Side-chain replacements in a minibinder against a transhydrogenase alpha subunit-like protein

The target was the NAD/NADP transhydrogenase alpha subunit-like protein from Azospirillum humicireducens.

Target sequence: MGRTTDALSTPDCCLVVMLSAGMPKQVAVPQGATVMLASCTGPFWVRYGGPATLPSTDILDGTAPELNPAARSVAGLSSLGLVAPADCVLNLSFYR

Starting binder sequence: GKVEVVVNLQYFKKPGSVKFAKLTVVVMEVDEEGRRKPRIFEREVKPKDAEREARRALRRIRREYPDYDISVLNPGQIIEQ

The predicted pose of the binder on its target:
């Protein structure tokens, strides 16, 4: 075969998360998910497997949340911590 | 076999008005059970080169998987900061 198409499979699960400035949320990673795609109307932070807080000082012990990830492997994760410095809407798409 | 590819571009400003883009490429091999095994590559690129760099990444993937069916999500998402 070896052909290219213009269509990706639709996600197995899509979540919409309303983020209020400075207010953390946690969401469950759907069971069996291997990849997460993220799209957001503003900047946002993600902590993998735990709650997120907005960084206010250096975090040098490896536990810092990640800013604006586009895509990450999530196999084996149960939760994502989310927080944004301003109100925004986050879409998370998961594939098994 | 089947491979699904996501190519994502995010555009940002650095302090001092320097703009940059982040190219993210996700390559998902789909196994016989329909499970995805992702490989994820990210790098900073100049905004003026971003679309060209995205196309170059796709060409490399097509060469890596010549006998696979490849599905591609539209490139280009914009996040301004």
């Amino acid at each position: 075969m070896g052909r290219t198409t213009d269509a990706l499979s639709t996600p197995d699960c899509c979540l919409v998360v309303m983020l209020s400035a400075g207010m953390p949320k946690q969401v469950a990673v759907p069971q069996g998910a291997t990849v997460m795609l993220a799209s957001c109307t503003g900047p946002f932070w993600v902590r993998y497997g735990g709650p997120a807080t907005l960084p206010s000082t250096d975090i040098l012990d490896g536990t810092a949340p990640e800013l604006n990830p586009a895509a990450r492997s999530v196999a084996g994760l149960s939760s994502l911590g989310l927080v944004a410095p301003a109100d925004c809407v986050l879409n998370l798409s998961f594939y098994r | 076999g089947k491979v699904e590819v996501v190519v994502n571009l995010q555009y940002f400003k650095k302090p001092g008005s320097v703009k940059f883009a982040k190219l993210t490429v996700v390559v998902m091999e789909v196994d016989e059970e329909g499970r995805r095994k992702p490989r994820i590559f990210e790098r900073e690129v100049k905004p003026k080169d971003a679309e060209r760099e995205a196309r170059r990444a796709l060409r490399r993937i097509r060469r890596e998987y010549p006998d696979y069916d490849i599905s591609v999500l539209n490139p280009g998402q914009i996040i301004e900061q």

All structures and binding effects described here were computed, and none was measured.

The first variant combined N8Q, Q10K and S71A. Binder N8 had rested against target A70, while Q10 hydrogen-bonded to the backbone of target N68, and S71 to target T5 and the A7 backbone. The variant was less likely to bind, by the model, and the starting design remained the incumbent. No reliable bound arrangement emerged, and the loss could not be assigned to any one replacement.

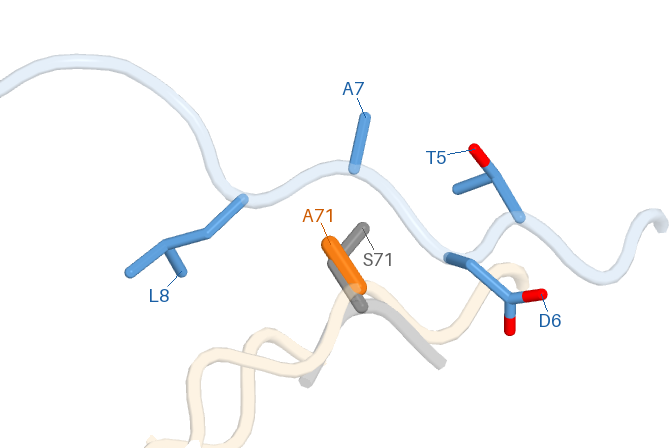
S71A beside target T5, D6, A7 and L8, with the old side chain gray, the new one orange and target residues blue. Each close-up shows one of several predicted models, with close polar atoms joined by dashes; the text goes by what most predictions agree on, which may be fewer bonds.

Next came E4Q, M28Y and D69E. In the binder's first strand, E4 lay against target L8 and hydrogen-bonded to target S9; M28 covered target V35, and D69 grazed the target's N-terminus. Predicted affinity fell sharply, and the set was dropped. The model could not place this binder with any certainty, leaving the cause open.

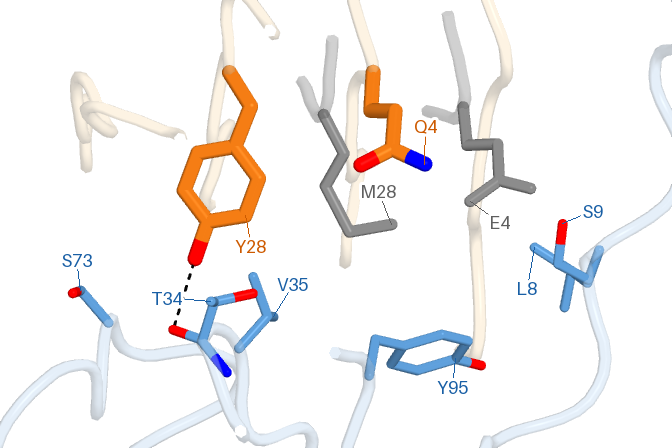
M28Y and E4Q with target L8, S9, T34, V35, S73 and Y95.

E4A, on its own, cut back the glutamate that met target L8 and S9. It was predicted to be damaging and was not kept. The docking was again uncertain, but a methyl group offers neither the reach nor the hydrogen bond of glutamate.

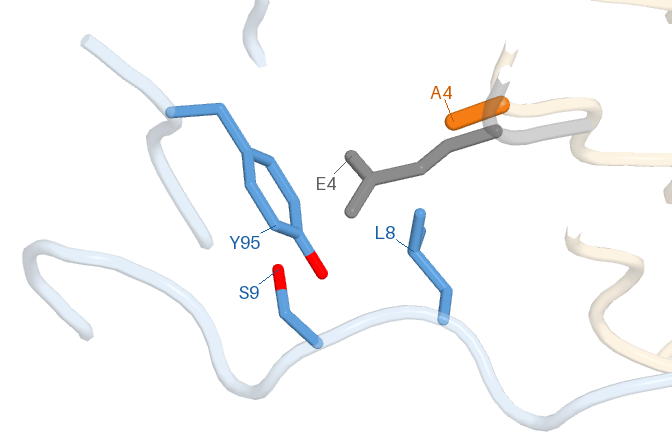
E4A near target L8, S9 and Y95.

E4I put a larger hydrophobic side chain at the same spot beside target L8 and S9. The calculation disfavored it, and E4 stayed. With no dependable complex to inspect, I could only infer that nonpolar bulk did not substitute for the bond to the serine.

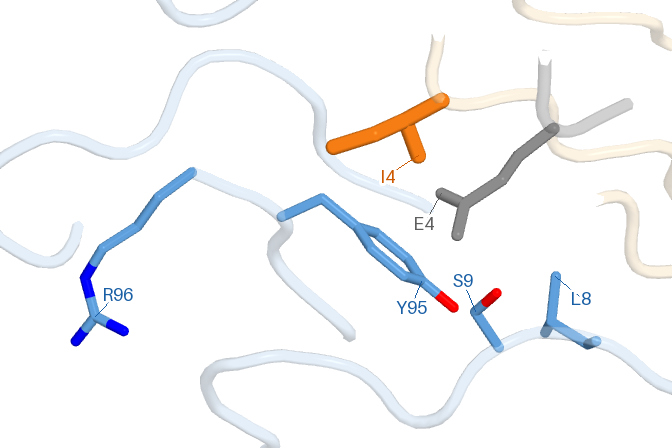
E4I near target L8, S9, Y95 and R96.

K22R changed a lysine in the binder's second strand that hydrogen-bonded to the backbone of target N68. The modelled interface improved, and this variant became the incumbent. Arginine kept that bond, while binder V6 gained contact with target L8 and binder Q77 bonded to target S39. The guanidinium group may have engaged the backbone carbonyl more steadily, helping to seat the whole binder.

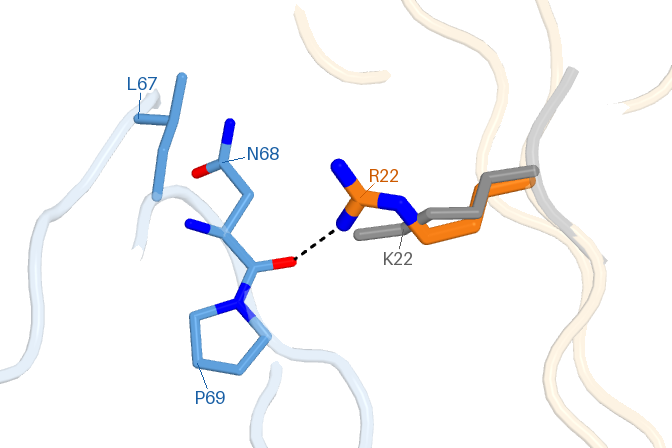
K22R beside target L67, N68 and P69.

N8L and D69N followed, at binder positions that by now only brushed target A70 and T4, respectively. The pair was favored by the calculation and carried forward. The new leucine sat firmly against target A70, N69 lay loosely near target D6, and the bond from binder Q77 to target S39 disappeared. Leucine suits an alanine surface, and removing a negative charge near an aspartate could also have helped, but the effects were not separated.

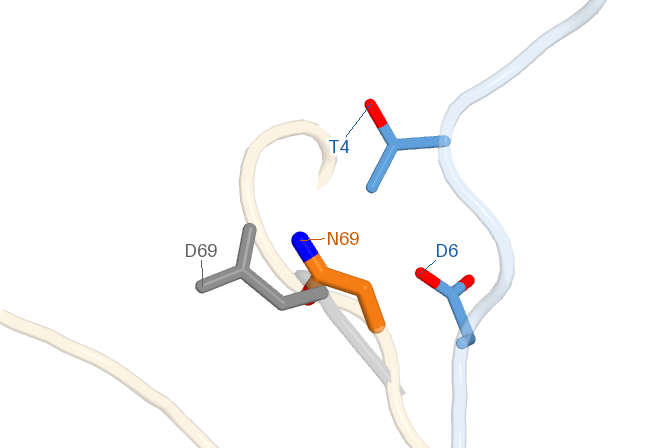
D69N with target T4 and D6.

S71A, V72S and P75Q all fell in the binder's fourth strand. In the incumbent, V72 leaned on target L8, whereas S71 and P75 had no lasting target contact. Predicted affinity rose, and all three were retained. A71 settled against target A7, S72 only skimmed target residues 5 to 8, and Q75 found no steady partner. With one nonpolar contact traded for another, the contacts did not readily explain the gain.

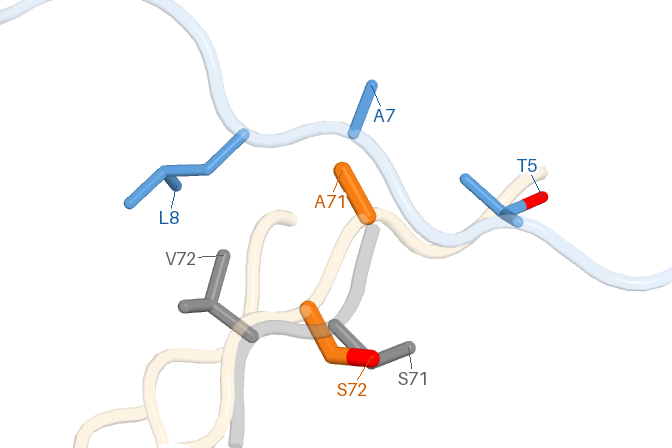
S71A and V72S with target T5, A7 and L8.

L73E replaced a binder leucine that lay against target L8. This variant was more likely to bind, by the model, and took over as incumbent. The glutamate still touched target L8, presumably through its methylene groups; binder A71 gained contact with target D6, and binder P38 lost contact with target S73. Perhaps the position was partly exposed and suited a polar tip, although no new hydrogen bond accounted for the result.

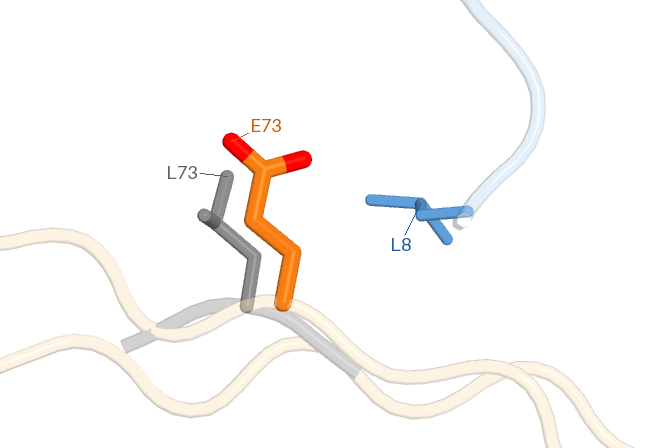
L73E beside target L8.

Q77N was then paired with E80N. Binder Q77 now lay against target S39 and hydrogen-bonded to it and to the backbone of target A38 and C40, while E80 grazed target P43. The pair was predicted to be tolerated, without gain, so the incumbent stood. N77 kept only the bond to C40, and N80 stayed peripheral, suggesting that the glutamine's other bonds were dispensable.

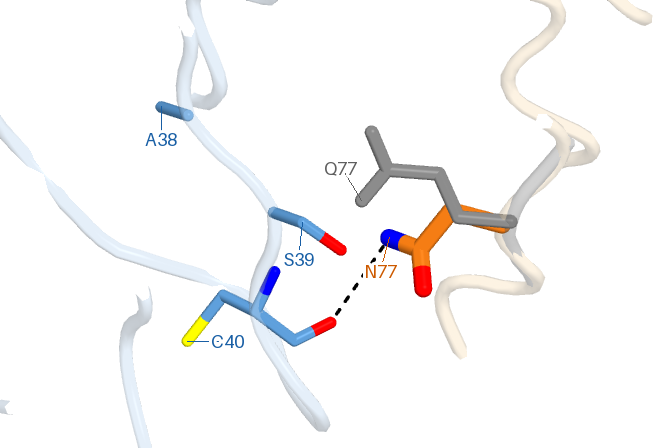
Q77N with target A38, S39 and C40.

Another variant combined the reversions L8N and N69D with Q77L. Binder L8 had covered target A70, N69 had come to hydrogen-bond with target D6, and Q77 held target A38 to C40. The modelled interface deteriorated, and the variant was set aside. N8 and L77 made only glancing contacts, and binder V6 lost target L37. D69 formed a salt bridge with target R3, and backbone bonds appeared at the target's N-terminus, but these apparently did not compensate. Both the poorer cover of A70 and leucine's lack of side-chain hydrogen bonds at binder position 77 were plausible causes.

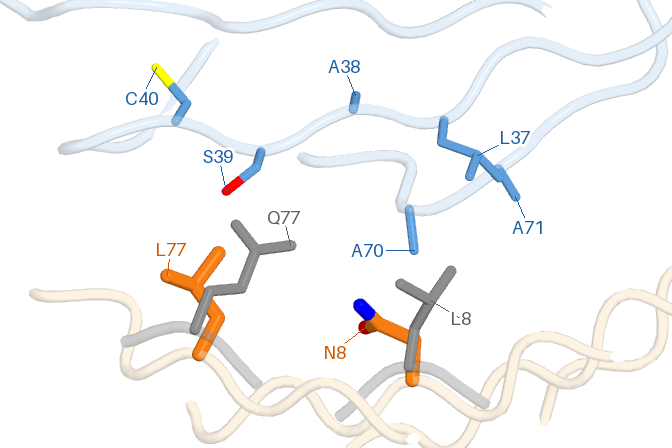
Q77L and L8N with target L37, A38, S39, C40, A70 and A71.

E4T altered the glutamate that lay on target L8 and by now bonded to both the side chain and the backbone of target S9. Predicted affinity fell steeply, and the replacement was rejected. Threonine still touched the leucine but made no bond to the serine, probably because its hydroxyl could not reach.

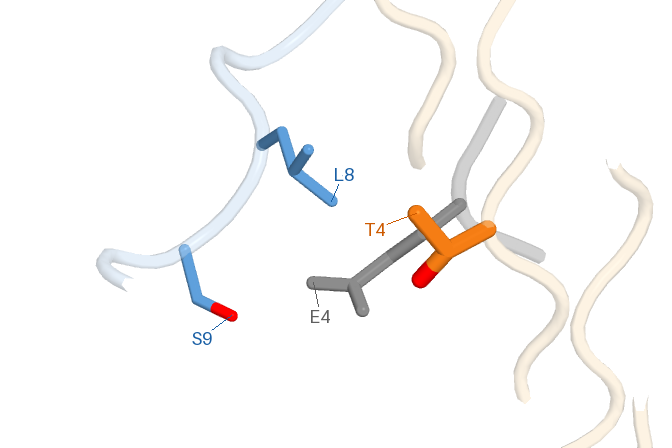
E4T beside target L8 and S9.

E4H was tried with E73D; both binder glutamates had rested on target L8, with E4 also bonded to target S9. The calculation disfavored the pair, leaving the incumbent unchanged. H4 contacted target L8 and Y95, D73 kept L8, and binder A71 shifted from target D6 to L8. Loss of the S9 bonds was again a likely cause, though the shorter aspartate may have contributed.

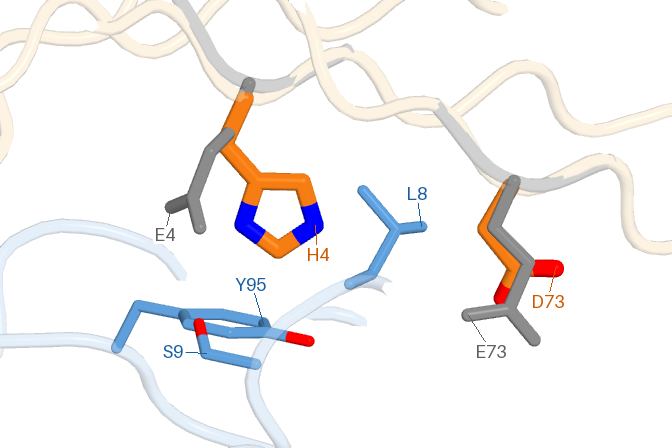
E4H and E73D with target L8, S9 and Y95.

Q77N alone shortened the binder amide that bonded to target A38, S39 and C40. Predicted affinity was essentially unchanged, and the incumbent kept Q77. Asparagine retained just the bond to the C40 backbone, which appeared to be enough.

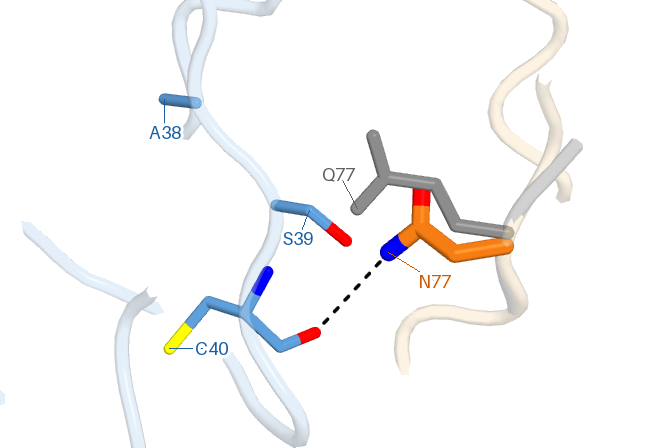
Q77N on its own, with target A38, S39 and C40.

E4A, Q10Y and E73R came together. Binder E4 and E73 had shared target L8, with E4 also holding S9, while Q10 bonded to the target N68 backbone and touched A70. The combination was predicted to be severely damaging and was discarded. A4 hardly reached target L8, R73 maintained that contact, and Y10 stayed on target A70 but moved its hydrogen bond to the A38 backbone. E4A had already been unfavorable alone, so the other two could not be judged individually.

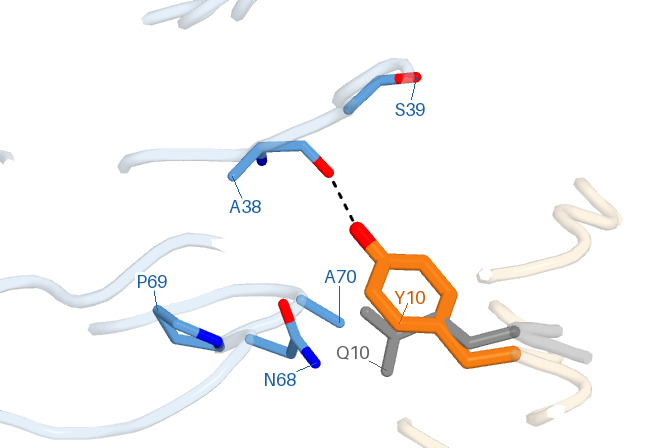
Q10Y among target A38, S39, N68, P69 and A70.

K2R and P15E were combined with Q77N. Binder K2 only brushed target S9, P15 sat in a loop with no steady target contact, and Q77 bonded along target A38 to C40. The modelled interface improved, giving a new incumbent. R2 hydrogen-bonded to target S9, E15 remained free of the target, and N77 lay against S39 while bonding to the C40 backbone. Binder I79 gained contact with target G42, binder E80 formed a backbone bond with target T41, and binder E42 no longer sat near the like-charged target E66. Since Q77N alone had been neutral, the gain probably involved K2R, P15E or both, with the arginine offering the more direct explanation.

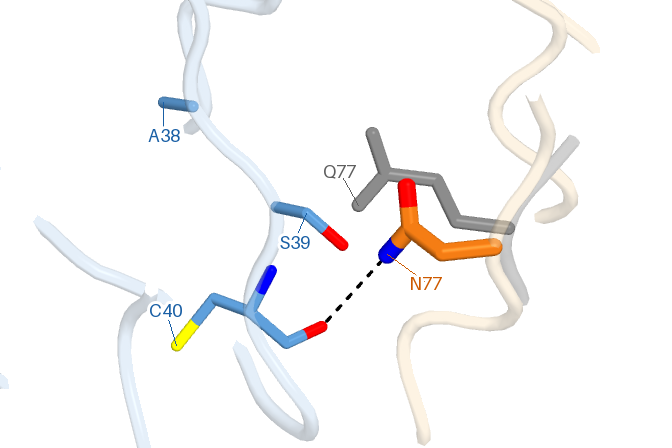
Q77N, made alongside K2R and P15E, with target A38, S39 and C40.

R36T was paired with Q81M. In the binder's third strand, R36 formed a salt bridge with target D12, hydrogen-bonded to S9, lay against Y95 and R96, and made backbone bonds to T34 and R96; terminal Q81 grazed target P43. The variant was less likely to bind, by the model, and was not adopted. T36 preserved only the backbone bonds, and M81 had no steady contact. Binder E4 drew against target S9, but N77 lost target S39 and E80 lost target T41. Removing the arginine's charge and reach seemed the likelier cause.

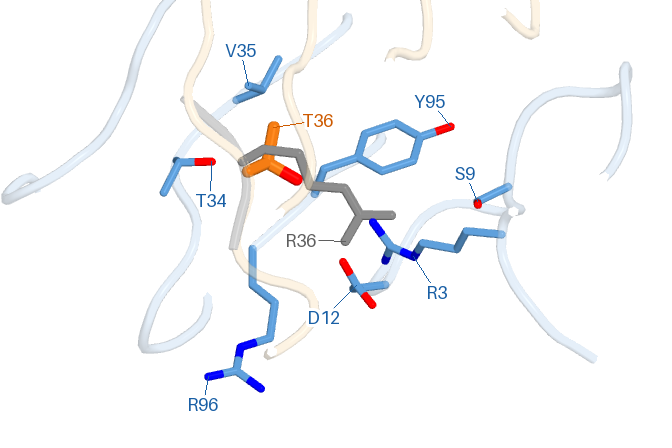
R36T with target R3, S9, D12, T34, V35, Y95 and R96.

R22Y and R36L replaced the binder arginines that held, respectively, the target N68 backbone and the site around target S9, D12 and Y95. The calculation strongly disfavored the pair, and both arginines stayed. Y22 made no lasting contact, while L36 touched target Y95 and R96 but lost the salt bridge and hydrogen bonds. Small gains, binder E4 against target S9 and N77 bonding to target S39, did not make up for this. Both sites probably needed a long hydrogen-bond donor, though their shares of the loss were unresolved.

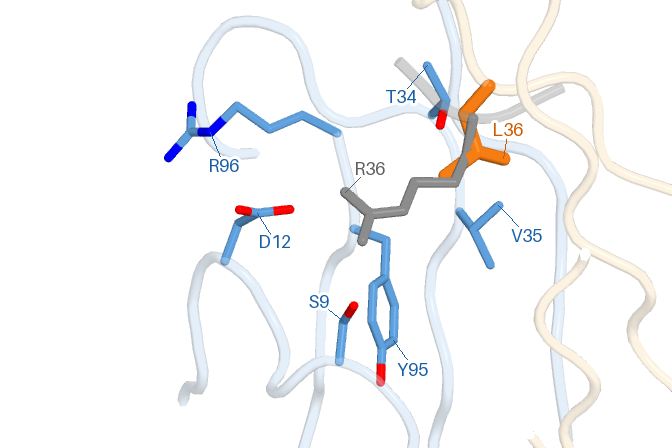
R36L with target S9, D12, T34, V35, Y95 and R96.

The best design overall was therefore the incumbent carrying K2R, N8L, P15E, K22R, D69N, S71A, V72S, L73E, P75Q and Q77N. It was far more likely to bind than the start, by the model, and its interface was predicted with confidence.

Final binder sequence: GRVEVVVLLQYFKKEGSVKFARLTVVVMEVDEEGRRKPRIFEREVKPKDAEREARRALRRIRREYPDYNIASENQGNIIEQ

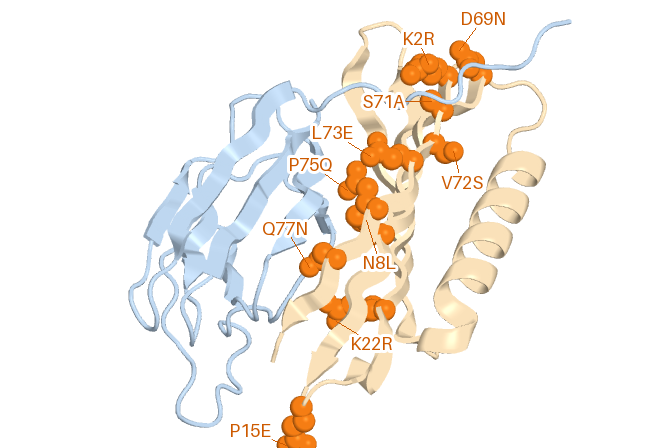
The final complex, with the target pale blue, the binder pale orange and side chains that differ from the start shown as orange spheres.

Against this target, the predictions favored long polar side chains around target S9 and D12: glutamate at binder position 4 and arginine at 36, with arginine at 2 less firmly supported. Arginine was preferred to lysine at binder position 22, where it joined Q10 on the target N68 backbone. Nonpolar contact came from binder V6 on target L8 and L37, binder L8 on target A70, and binder M28 and P38 on target V35, although these were never tested singly. Glutamate was favored over leucine at binder position 73, and either glutamine or asparagine served at 77, facing the target C40 backbone. The calculations argued most clearly against replacing binder E4 and, with evidence only from combined replacements, against short or hydrophobic side chains at binder position 36, tyrosine at 22 and leucine at 77.